# Tuning a nanobody against a bacterial isomerase

The target is 5-carboxymethyl-2-hydroxymuconate delta-isomerase, a bacterial enzyme of aromatic compound breakdown.

Target sequence: MPHFVIDCSENILEHYSEAYILEQIHVLANSSGLFNEKDIKVRMNPFSTYLVANQREDFIHIFSHIMQGRTTEQKAALSRLVVTRLIELLPSFSHITMNVAEFEKATYCNRNTM

The binder is a 120-residue nanobody (VHH).

Starting sequence: DVQLVESGGGLVQAGGSLGLSCAASGTINRYSIVGWYRQAPGKQREMVATSLSGGRTYYADSAKGRFTISRDNAKNTVYLQMNSLKPEDTAVYYCNYFEVSGGLIPSSYWGQGTQVTVSS

The site is mostly helical, with one stretch of the target running from about H15 to S32 and another from Q74 to L89. It mixes nonpolar side chains (V27, L28, L81) with an aromatic (Y20) and charges (E23, R85, E88). Numbering is sequential along each chain and follows no antibody scheme.

Every statement about binding comes from a computed assessment of a predicted structure, and nothing here is measured. Each step makes a substitution in the parent sequence, meaning the best design so far, and is compared with it.

## Step 1: P106D

With P106D in CDR3, the modelled interaction gets much weaker. The parent's proline rests against target L81 and T84, while the variant has no reliable docked position. Aspartate puts a charge beside a leucine and frees a backbone that proline restrains, and either could explain the loss. P106 stays.

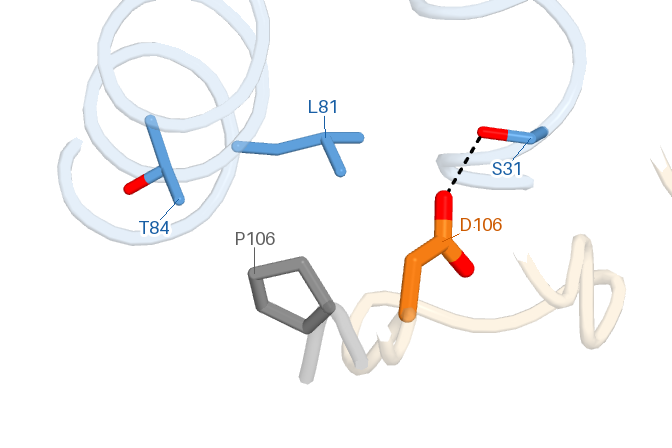
P106D near target S31, L81 and T84, with the old side chain in gray, the new one in orange and target residues in blue. Here and below, any dashes link polar atoms that lie close in one sampled model; the text follows the consensus of the predictions, so the two can differ.

## Step 2: I33V

The CDR1 substitution I33V scores below the parent sequence. Isoleucine touches target V27, and with valine the model no longer places the nanobody confidently. Both residues are branched and nonpolar, so the likely cause is the reach lost with one methylene group. I33 is retained.

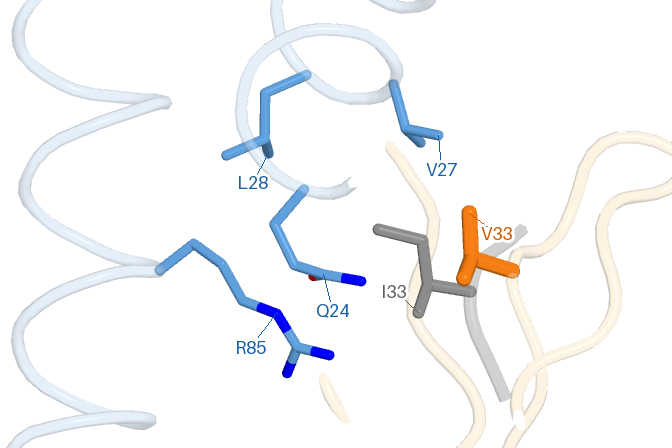
I33V with target Q24, V27, L28 and R85.

## Step 3: F98L

F98L, in CDR3, is predicted to be very harmful. The phenylalanine bridges both helical stretches, lying against target L28, L81 and R85. The leucine variant yields no trustworthy complex to inspect. Since leucine is also hydrophobic, it seems that being nonpolar is not enough to replace the ring in this parent. The substitution is dropped.

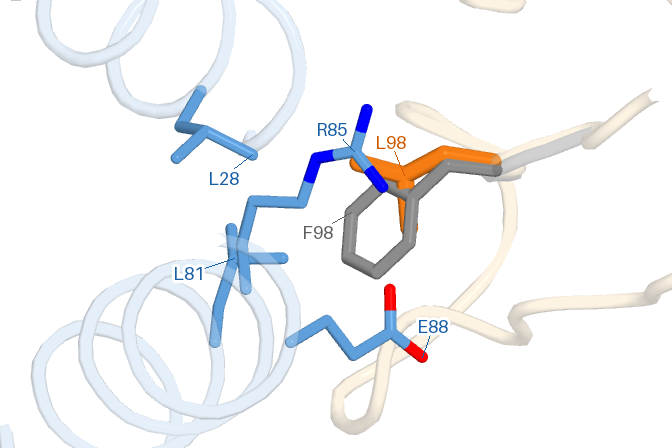
F98L, laid onto the earlier design's pose, with target L28, L81, R85 and E88.

## Step 4: V100L

V100L, also in CDR3, is predicted to be harmless but brings no gain. Valine meets target S31 and L81, whereas leucine keeps only S31, and binder L104 loses touch with target S32. This part of the interface apparently tolerates some rearrangement. The parent sequence keeps V100.

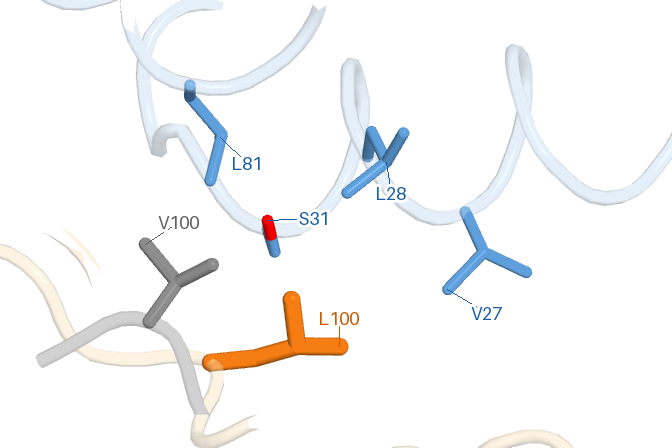
V100L with target V27, L28, S31 and L81.

## Step 5: F98W

F98W is expected to reduce affinity. In place of phenylalanine's fit against target L28, L81 and R85, the prediction offers only an uncertain pose. Tryptophan preserves aromatic character, but its larger ring system may suit the space poorly. It is not carried forward.

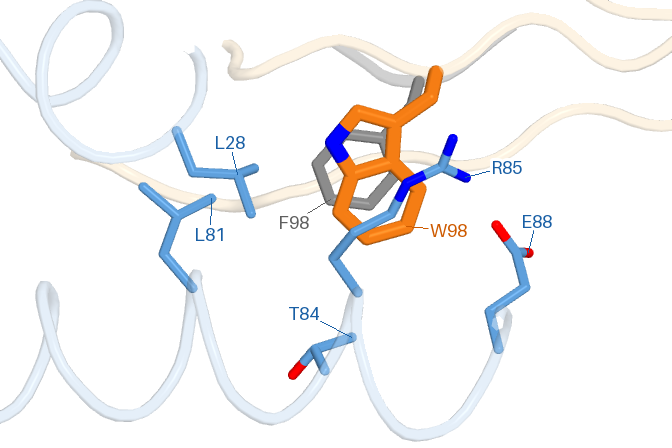
F98W with target L28, L81, T84, R85 and E88.

## Step 6: F98A

By the model, the F98A variant is far less likely to bind. Alanine removes the ring that reaches target L28, L81 and R85, and no dependable binding geometry emerges. A methyl group would presumably leave a gap between the helices. F98 remains.

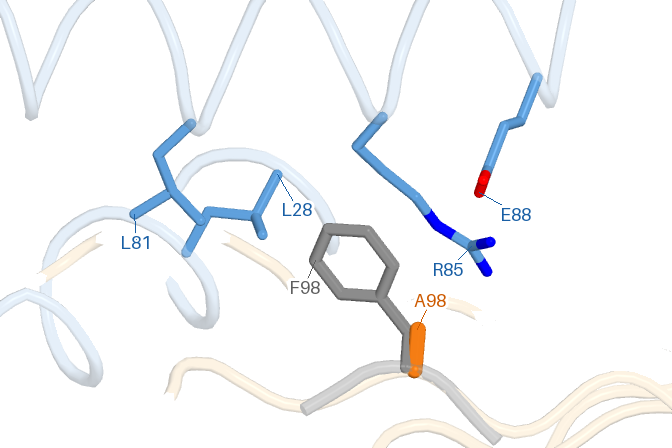
F98A with target L28, L81, R85 and E88.

## Step 7: E99V

With E99V in CDR3, the modelled interaction gets stronger. Neither the glutamate nor the valine makes a consistent contact with the target, so the contacts do not explain the gain. Valine might steady the neighbouring backbone, or losing a negative charge might help, but both ideas are conjecture. V99 joins the parent sequence.

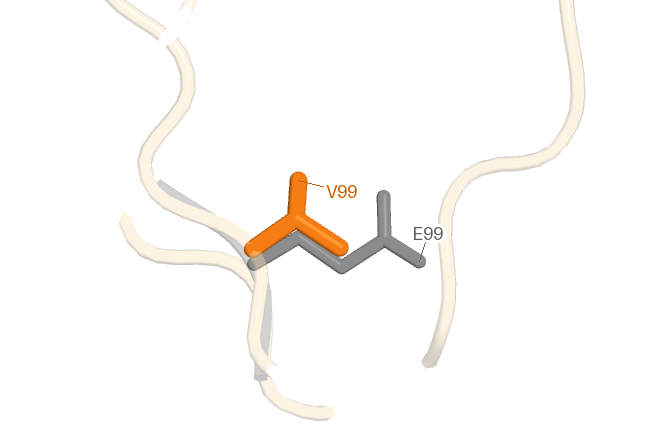
E99V, with no target residue close enough to be drawn.

## Step 8: S32L

S32L, in the binder's CDR1, is expected to enhance affinity. The serine has no lasting target contact, while leucine settles against target V27, L28 and S31. Covering this largely nonpolar patch with an aliphatic side chain is the probable source of the gain.

The neighbours adjust too: binder I33 trades target V27 for R85, and binder V100 comes away from target S31. The parent sequence now carries L32 and V99.

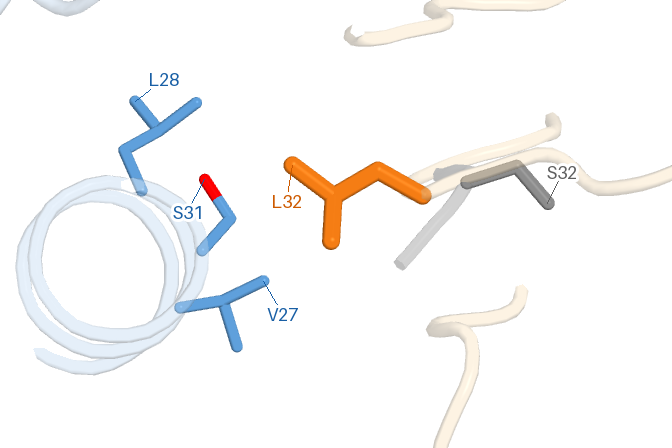
Binder S32L with target V27, L28 and S31.

## Step 9: F98Q

F98Q scores about level with the parent sequence. Here phenylalanine contacts target L28, L81, R85 and E88, and glutamine keeps only L28. Elsewhere, framework residue Y37 gains a hydrogen bond to target Y20 and a contact with L89. Binder I33 moves from target R85 back to V27, and binder L104 lets go of target S32 and A77.

That a polar residue is tolerated shows the ring is not always essential. The new contacts may compensate, or L32 and V99 may make the design less dependent on position 98. The earlier replacements were made in a different parent, so these explanations cannot be separated. F98 is kept.

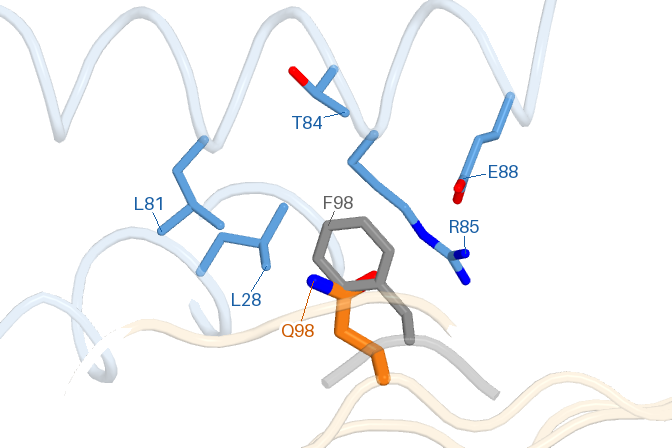
F98Q with target L28, L81, T84, R85 and E88.

## Step 10: L52D

The CDR2 substitution L52D scores far below the parent sequence. Leucine lies against target E23, while aspartate finds no stable partner. Setting a carboxylate next to that glutamate probably causes repulsion, besides removing nonpolar surface.

The change spreads along the interface. Binder T50 loses its hydrogen bond to target Y20, and binder L32 and L104 lose target V27 and S32, respectively. A new hydrogen bond from binder R30 to the backbone of target S31, and the return of binder I33 to V27, evidently do not make up for it. D52 is discarded.

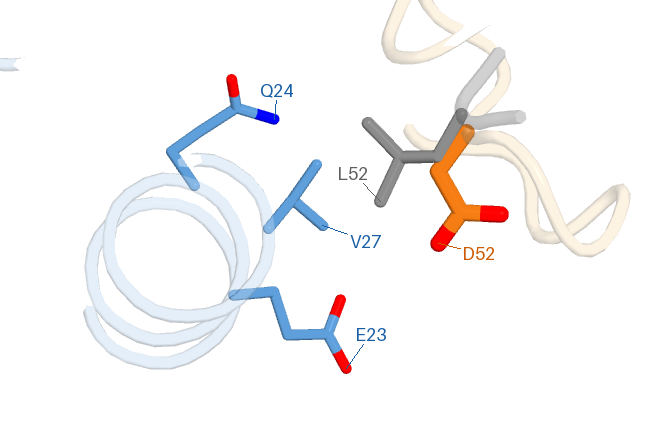
L52D with target E23, Q24 and V27.

## Step 11: L32F

L32F makes the modelled interaction weaker. Leucine's contacts with target V27, L28 and S31 disappear, and phenylalanine forms no persistent ones, although binder I33 regains V27. A rigid, flat ring seems unable to settle where the branched chain does. L32 stays.

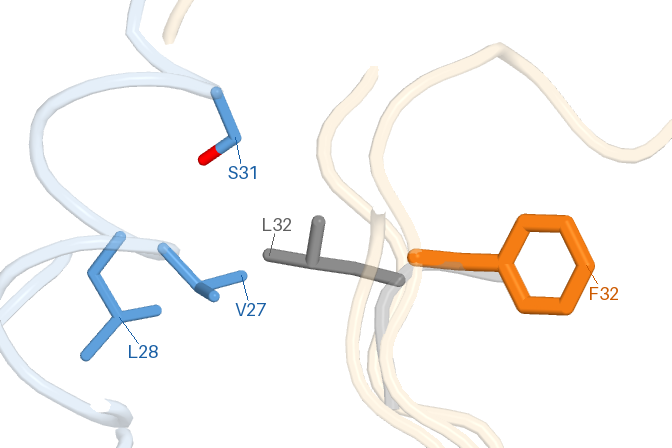
L32F with target V27, L28 and S31.

## Step 12: L32Y

L32Y is predicted to be harmful. Tyrosine also fails to hold the target V27, L28 and S31 patch, and its hydroxyl picks up no steady partner. Taken together, serine, leucine and the two aromatics suggest that this position prefers a medium-sized aliphatic shape. The parent sequence is unchanged.

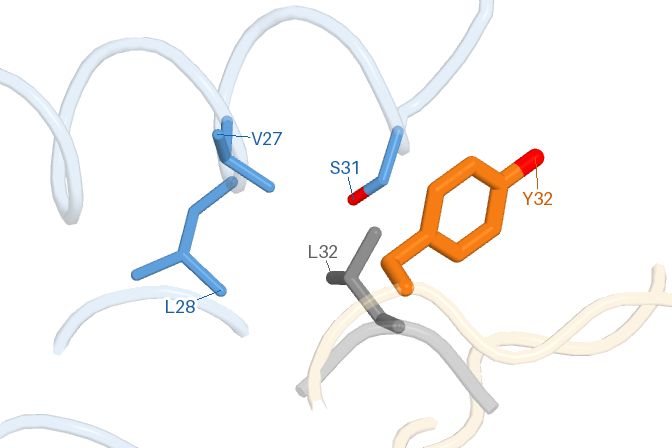
L32Y with target V27, L28 and S31.

## Step 13: T50A

T50A, in CDR2, leaves the nanobody less likely to bind, by the model. Threonine both touches target Y20 and hydrogen-bonds to it. Alanine still touches but has no hydroxyl for the bond, and framework residue M47 also slips off target Y16. The hydrogen bond probably helps position this end of the interface, so T50 is kept.

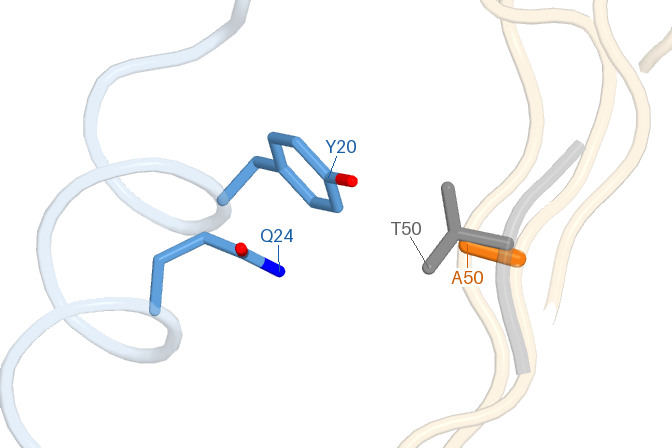
T50A with target Y20 and Q24.

## Step 14: L52F

L52F is expected to enhance affinity greatly. Where leucine reaches only target E23 in this parent, phenylalanine spreads over Y20, E23, Q24 and V27. Binder Y58 also gains a hydrogen bond to the backbone of target A19.

Those residues line one face of a helix, and even glutamate and glutamine have methylene groups that a ring can cover. A broad, uncharged surface appears to suit this spot, which also fits the result with aspartate. F52 enters the parent sequence.

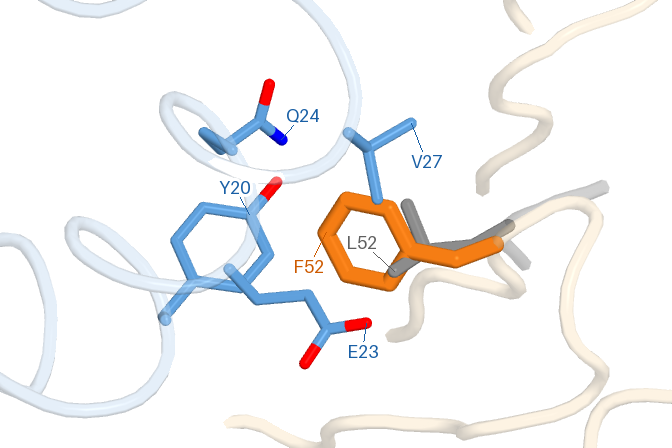
L52F with target Y20, E23, Q24 and V27.

## Step 15: S53A

S53A, in CDR2, leaves predicted affinity essentially unchanged. Serine only grazes target V27, and alanine makes no regular contact, so the hydroxyl seems to contribute little. The substitution is not adopted.

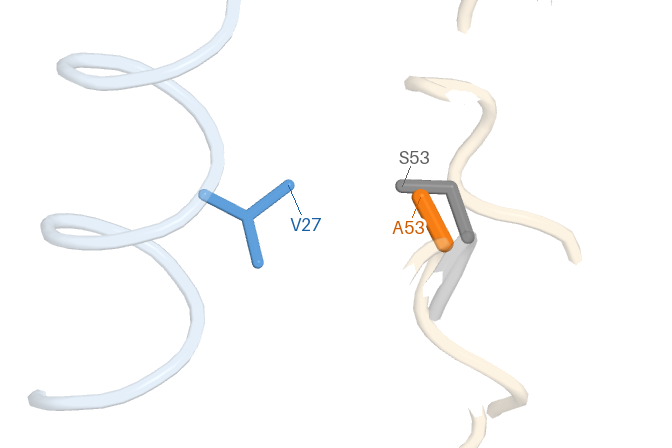
S53A with target V27.

## Step 16: S107E

The CDR3 variant S107E scores about the same as the parent sequence. Neither side chain engages the target consistently, which may be why the added charge is tolerated. Binder Y37 loses its hydrogen bond to target R85 without an evident predicted cost. S107 stays.

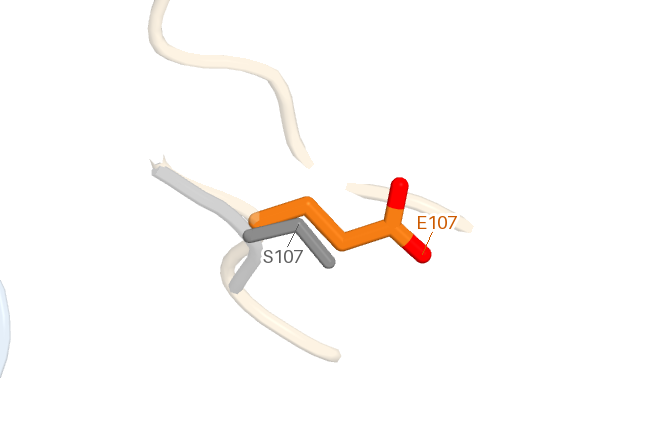
S107E, with no target residue close enough to be drawn.

## The resulting design

The best design combines S32L, L52F and E99V. It scores far above the starting nanobody, and its interface is predicted with confidence.

Final sequence: DVQLVESGGGLVQAGGSLGLSCAASGTINRYLIVGWYRQAPGKQREMVATSFSGGRTYYADSAKGRFTISRDNAKNTVYLQMNSLKPEDTAVYYCNYFVVSGGLIPSSYWGQGTQVTVSS

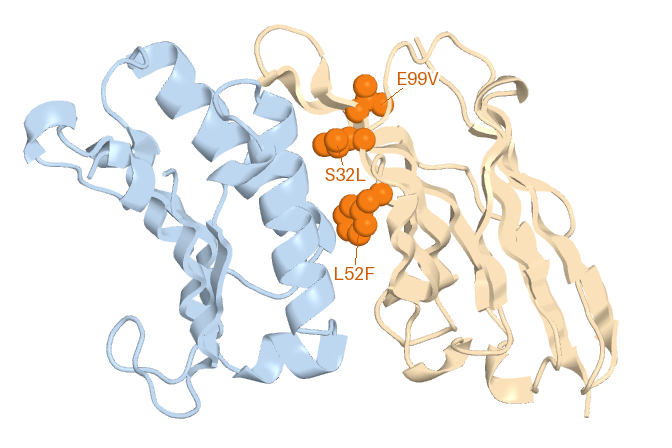
The whole final complex, with the target in pale blue, the binder in pale orange and the side chains that differ from the start as orange spheres.

## What this target wants from a binder

The predictions favor well-fitted nonpolar coverage of the helices. That means phenylalanine at binder position 52, across target Y20, E23, Q24 and V27, and leucine at 32, on target V27, L28 and S31. Isoleucine at 33 and proline at 106 are worth keeping for their contacts with target V27 and with L81 and T84. Phenylalanine at 98 links the two stretches, although glutamine matches it in a later parent. Valine is favored over glutamate at 99, for reasons the contacts leave open.

Polar contacts surround this packing, and the predictions favor keeping the hydrogen bond from binder T50 to target Y20. In the final model, binder R56 and Y58 engage target E23, binder Y37 and N96 bond to target R85, and binder S108 and W110 bond to target E88, though none of these binder residues is tested by substitution.

Binder positions 53, 100 and 107 tolerate the changes tried. The predictions argue against aspartate at 52 or 106, phenylalanine or tyrosine at 32, shortening the side chain at 33 or 50, and, at least in the starting sequence, leucine, alanine or tryptophan at 98.